# Designing a minibinder against an Aureimonas DUF6894 protein

The site on this DUF6894 domain-containing protein from Aureimonas posed a problem of mixed chemistry. Aromatic and aliphatic side chains, which favor burial, lay beside loops whose charges and backbone groups need water or polar partners. A helical binder of 84 residues had to accommodate both.

Target sequence: MRYFLHLIQTYETVRDPEGSVHPNLADARGEAVDAARQMMSGAVRGGWDISDWAIEIADEHGVILDRLPFSSTLRPAERAASSPSPDADREVAAETNR

Starting binder: SETEEERDRRDSIMYATALIKEKEALERRLKALRAKGGGGSPEDRELEEQIESSKERIEFTEGMPEMREAVAEARKIVAALRAQ

All structures and effects on binding were computed with a model, not measured. Each mutant was built on, and compared with, the best design so far, called the baseline.

## E2M

Binder Glu2, in the N-terminal loop, only grazed target Ser20. Its replacement was predicted to be helpful, and the mutant became the baseline. Met2 made the same marginal contact, so the interface did not explain the gain.

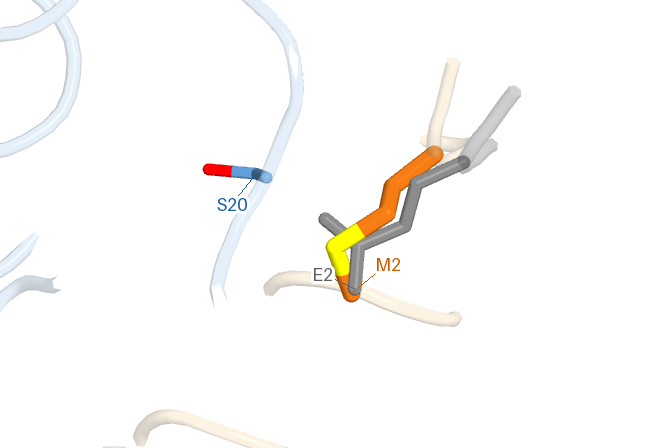
E2M near target Ser20, with the old side chain gray, the new one orange and target residues blue. Dashes in these pictures mark polar contacts in a single prediction; the discussion ignores those that don't recur across predictions.

## M14Y

Met14, on the binder's first helix, lay against target Val14 and Asp16. With tyrosine there, predicted affinity fell sharply. The ring kept both contacts, reached target Met39 and hydrogen-bonded to the backbone of Leu5 and Asp16. The added bonds may not have repaid the cost of fitting a rigid, polar ring where a flexible chain had been.

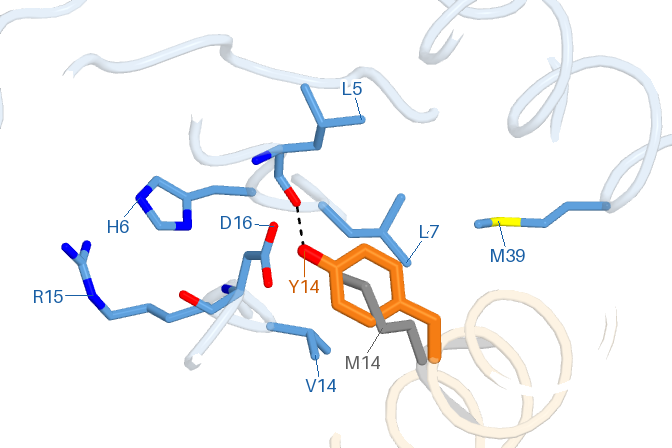
M14Y among target Leu5, Val14, Asp16 and Met39.

## R10Q and R28K

Binder Arg10 brushed target Asp16 and Ser20, while Arg28 formed a salt bridge with target Glu12. This mutant was far inferior by the score and could not be placed reliably on the target. Weaker pairing with the acidic loops was a possible cause, though neither replacement was isolated.

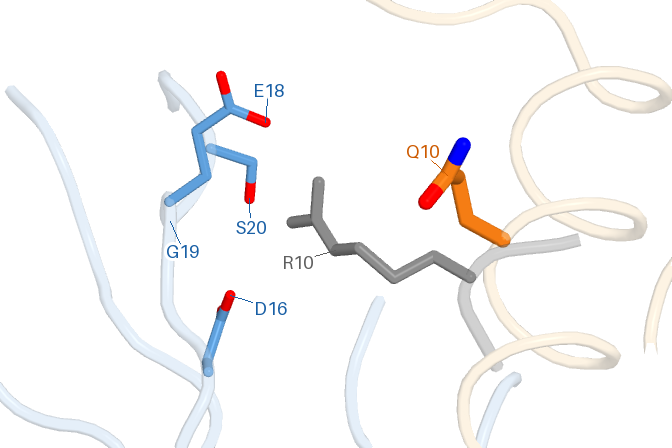
R10Q near target Asp16, Glu18 and Ser20.

## L19A, E22A and R57S

Binder Leu19 rested on target Trp53, Glu22 hydrogen-bonded to target Gln9, and Arg57, on the second helix, lay against target Trp48. Shortening all three was expected to hurt. Each new residue touched Trp48, but the Trp53 and Gln9 contacts at these positions disappeared, and binder Met14 left target Val14. Small side chains probably covered the site less well.

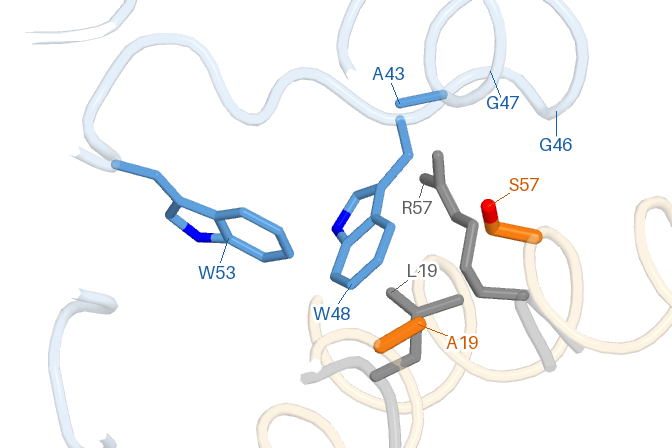
R57S and L19A near target Trp48 and Trp53.

## M14L and L19W

These replacements altered the binder's contacts with target Val14 and Asp16 (Met14) and with Trp53 (Leu19). Predicted affinity hardly moved, and the baseline stayed. Leu14 only skimmed its neighbors and binder Glu22 lost its bond to Gln9, while Trp19 covered target Ile50 and Trp53. Gains and losses may have cancelled.

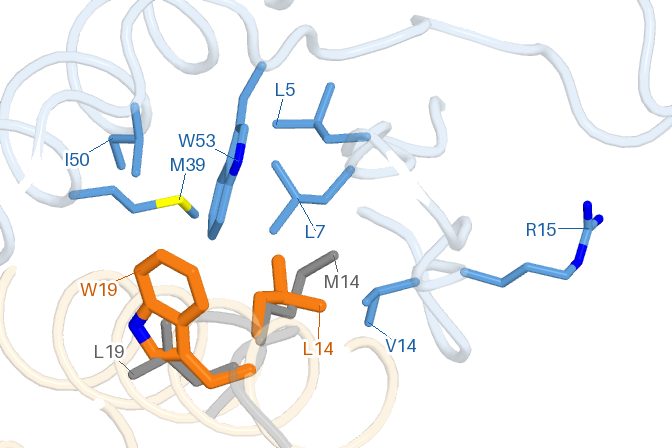
M14L and L19W with target Val14, Met39, Ile50 and Trp53.

## R28K, R57Y and E66A

Binder Arg28 paired with target Glu12, Arg57 leaned on target Trp48, and Glu66, on the third helix, paired with target Arg45. The combination was predicted to be very harmful. Tyr57 added a hydrogen bond to Trp48, but both salt bridges vanished, the likelier cause. Lysine kept the charge at position 28 yet not the contact, perhaps for lack of arginine's reach and broad guanidinium group.

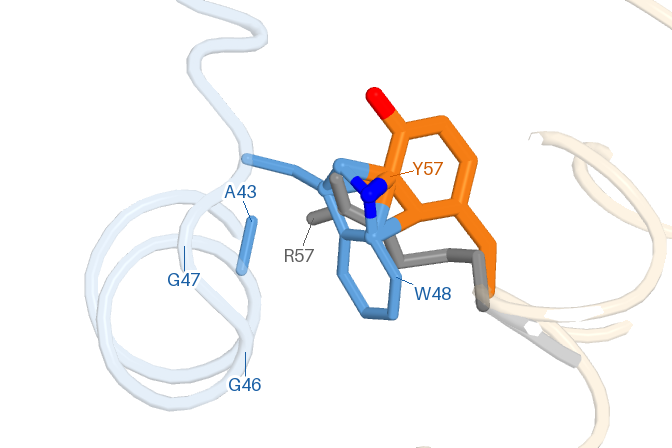
R57Y beside target Gly46 and Trp48.

## R10V, E22D and R57L

In the baseline, Arg10 skirted target Asp16 and Ser20, Glu22 bonded to target Gln9, and Arg57 touched target Trp48. Predicted affinity dropped steeply, and no trustworthy complex emerged. Aspartate may have been too short to reach Gln9, and valine favors helices less than arginine, but the effects could not be separated.

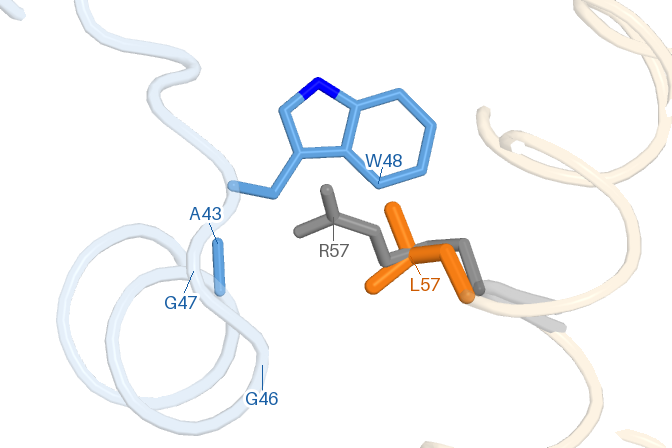
R57L near target Gly46 and Trp48, with the mutant laid onto the earlier design's pose.

## M2N and R57A

Binder Met2 lay at the fringe of target Ser20, and Arg57 against target Trp48. Replacing both was predicted to be harmless but brought no gain, so neither change was kept. Asn2 lost the marginal contact, while Ala57 still touched Trp48, suggesting that the long arginine side chain was dispensable.

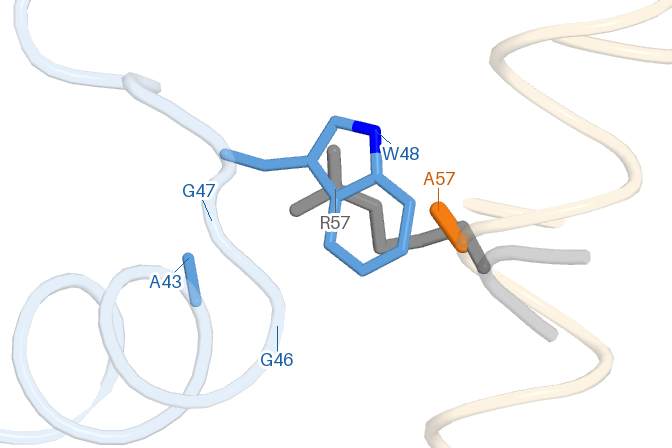
R57A beside target Gly46 and Trp48.

## M14H, Y15I and K21V

Binder Met14 touched target Val14 and Asp16, and Tyr15 sat among target Met39, Ala43, Ile50 and Trp53. Lys21 paired with target Glu12 and bonded to the Thr13 backbone. The mutant was expected to hurt badly, and its binding mode was uncertain. It had lost an aromatic ring and a charge while gaining two β-branched residues, which suit helices poorly; any of these could have mattered.

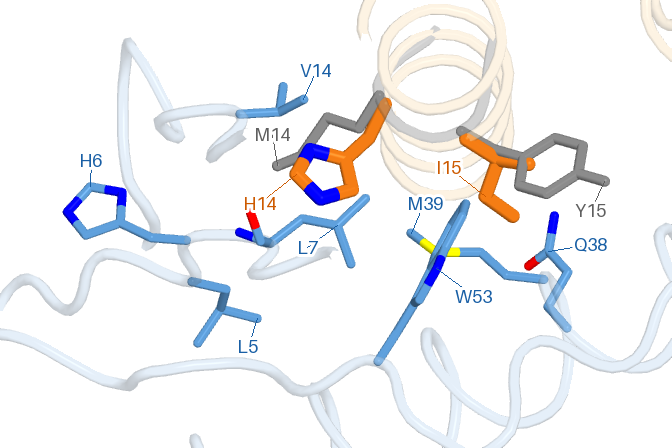
M14H and Y15I near target Val14, Met39 and Trp53, overlaid on the earlier design's pose.

## K21N, R57I and F60T

Binder Lys21 held target Glu12 and Thr13, Arg57 met target Trp48, and Phe60 covered target Arg45 and Gly46. The result was inferior by the score. Ile57 kept its contact and Asn21 found target Gln9, but the salt bridge was gone, Thr60 lost touch with the target, and binder Leu26 left target Tyr11. One new hydrogen bond apparently could not offset these losses.

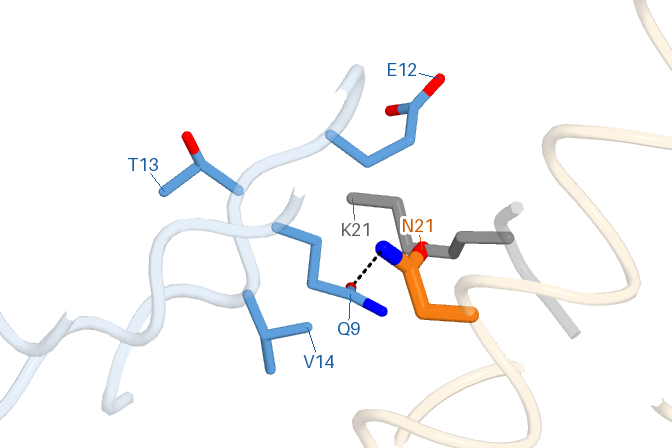
K21N near target Gln9, Glu12 and Thr13.

## R10W

Binder Arg10 made only light contact with target Asp16 and Ser20. Tryptophan here was predicted to be harmful. It merely grazed Asp16, so a positive charge beside an acidic loop had probably been traded for a ring with little to bury against.

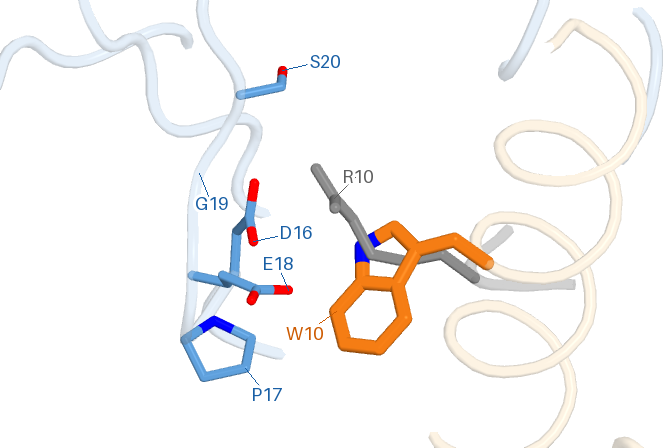
R10W beside target Asp16, Glu18 and Ser20.

## R7H, Y15D and E22Y

Binder Arg7 lay against target Glu31, Tyr15 occupied the hydrophobic patch around target Met39 and Trp53, and Glu22 bonded to target Gln9. Predicted affinity fell a long way, leaving no dependable model of the complex. A carboxylate in that patch would be costly to desolvate, making Y15D a plausible but unproven cause.

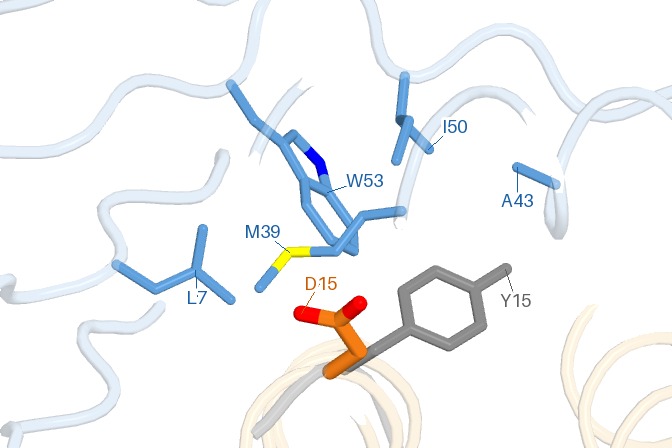
Y15D among target Met39, Ile50 and Trp53, shown on the earlier design's pose.

## D11W and F60Y

Binder Asp11 sat against target Ala35 and Met39, and Phe60 against target Arg45 and Gly46. Predicted affinity rose, and both replacements entered the baseline. Trp11 extended to target Leu5 and Ile55 and hydrogen-bonded to Glu31, while Tyr60 kept only Gly46. Indole, largely nonpolar but carrying one donor, seemed well matched to this spot, although the pair was only tested together.

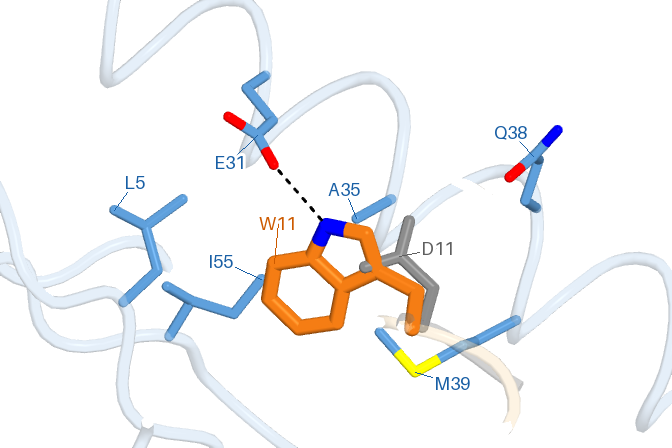
D11W among target Leu5, Glu31, Ala35, Met39 and Ile55.

## Y15W and T61L

Binder Tyr15 now touched target Met39 and Trp53, while Thr61 had no persistent partner. The pair was expected to hurt. Trp15 added target Gly42 and Ala43, and Leu61 reached target Trp48, so the contacts offered no clear reason for the decline.

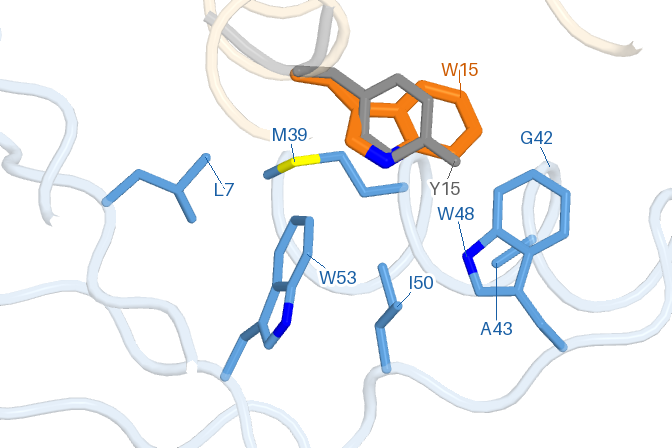
Y15W near target Met39, Gly42, Ala43 and Trp53.

## Y15W, E49R and S54D

Tyr15, against target Met39 and Trp53, was again replaced, this time with Glu49 and Ser54, second-helix residues lacking stable target contacts. Superior by the score, this mutant became the baseline. Trp15 spanned target Met39, Ala43, Trp48, Ile50 and Trp53. Binder Leu19 also met Trp48, and Glu22 gained contact with Gln9 and a bond to the Thr10 backbone. Arg49 and Asp54 stayed clear of the target, so any influence was presumably indirect.

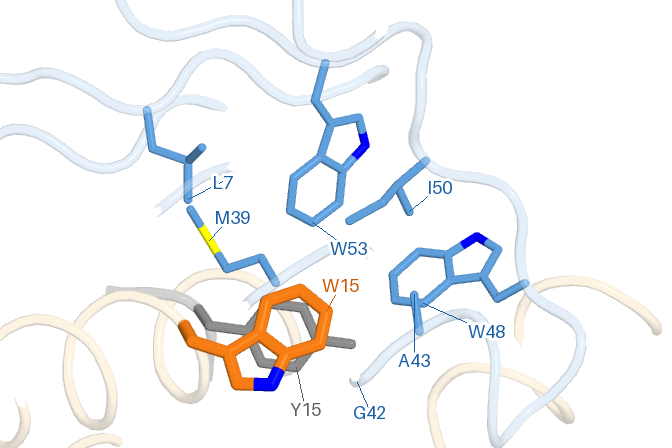
Y15W among target Met39, Ala43, Trp48, Ile50 and Trp53.

## D8E, D44E and M64S

Binder Asp8 and Asp44 had no lasting target contacts, whereas Met64, in a loop, lay along target Arg45. The mutant was predicted to be strongly harmful. Ser64 lost Arg45, Trp15 lost Trp48, and Glu22 lost Gln9 and Thr10, despite a new bond from binder Arg29 to target Tyr11. Removing methionine may have loosened this edge of the interface, though the other replacements could have contributed.

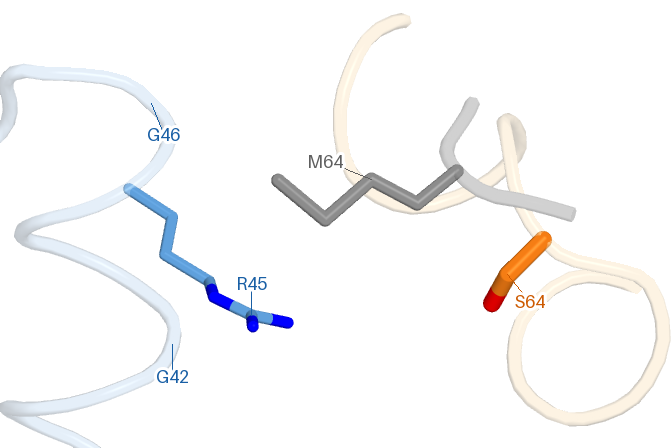
M64S near target Gly42, Arg45 and Gly46.

## T61L

Binder Thr61 lightly touched target Gly42, Gly46 and Trp48. Leucine left predicted affinity essentially unchanged and was not kept, although it settled against Arg45, Gly46 and Trp48. This mutant differed from the inferior Y15W and T61L mutant only by E49R and S54D, suggesting that this pair mattered even without touching the target.

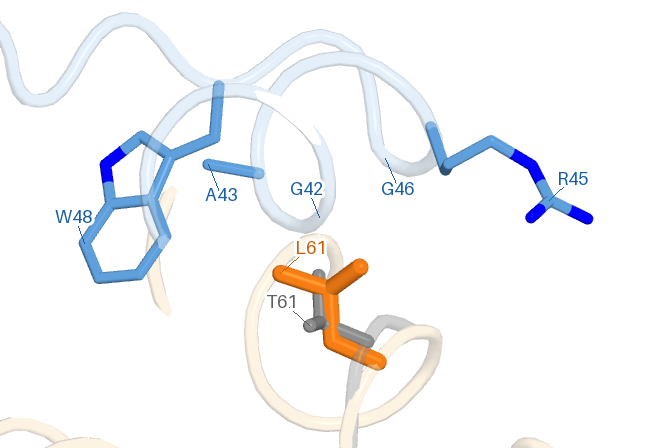
T61L beside target Arg45, Gly46 and Trp48.

## The resulting design

The best design carried E2M, D11W, Y15W, E49R, S54D and F60Y. It was far superior to the start by the score, and its interface was modelled with confidence.

Final binder: SMTEEERDRRWSIMWATALIKEKEALERRLKALRAKGGGGSPEDRELERQIESDKERIEYTEGMPEMREAVAEARKIVAALRAQ

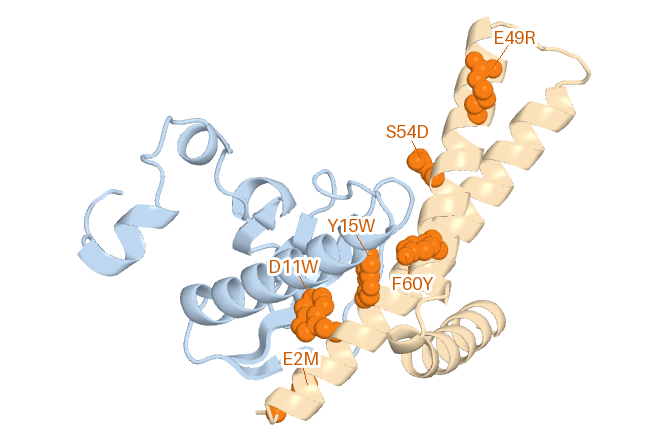
The final complex, with the target pale blue, the binder pale orange and side chains that differ from the start as orange spheres.

## What this target wanted

The predictions favored an aromatic center on the binder's first helix: Trp11 against target Leu5, Ala35, Met39 and Ile55, and Trp15, accompanied by Arg49 and Asp54, in the patch around Trp48, Ile50 and Trp53. Beside them, flexible Met14 suited target Val14 and Asp16.

Long charged side chains were favored around that center. Binder Arg7 paired with target Glu31, Arg10 with Asp16, Lys21 and Arg28 with Glu12, and Glu66 with Arg45, while Glu22 bonded to the loop from Thr10 to Glu12. Binder Tyr60 and Met64 covered the Arg45 edge, and position 57 appeared tolerant.

The predictions argued against tyrosine at binder position 14 and tryptophan at 10. Less directly, since these replacements came in groups, they disfavored nonaromatic residues at 15, shortening Met64 and breaking the salt bridges. Extra contacts alone did not ensure higher predicted affinity.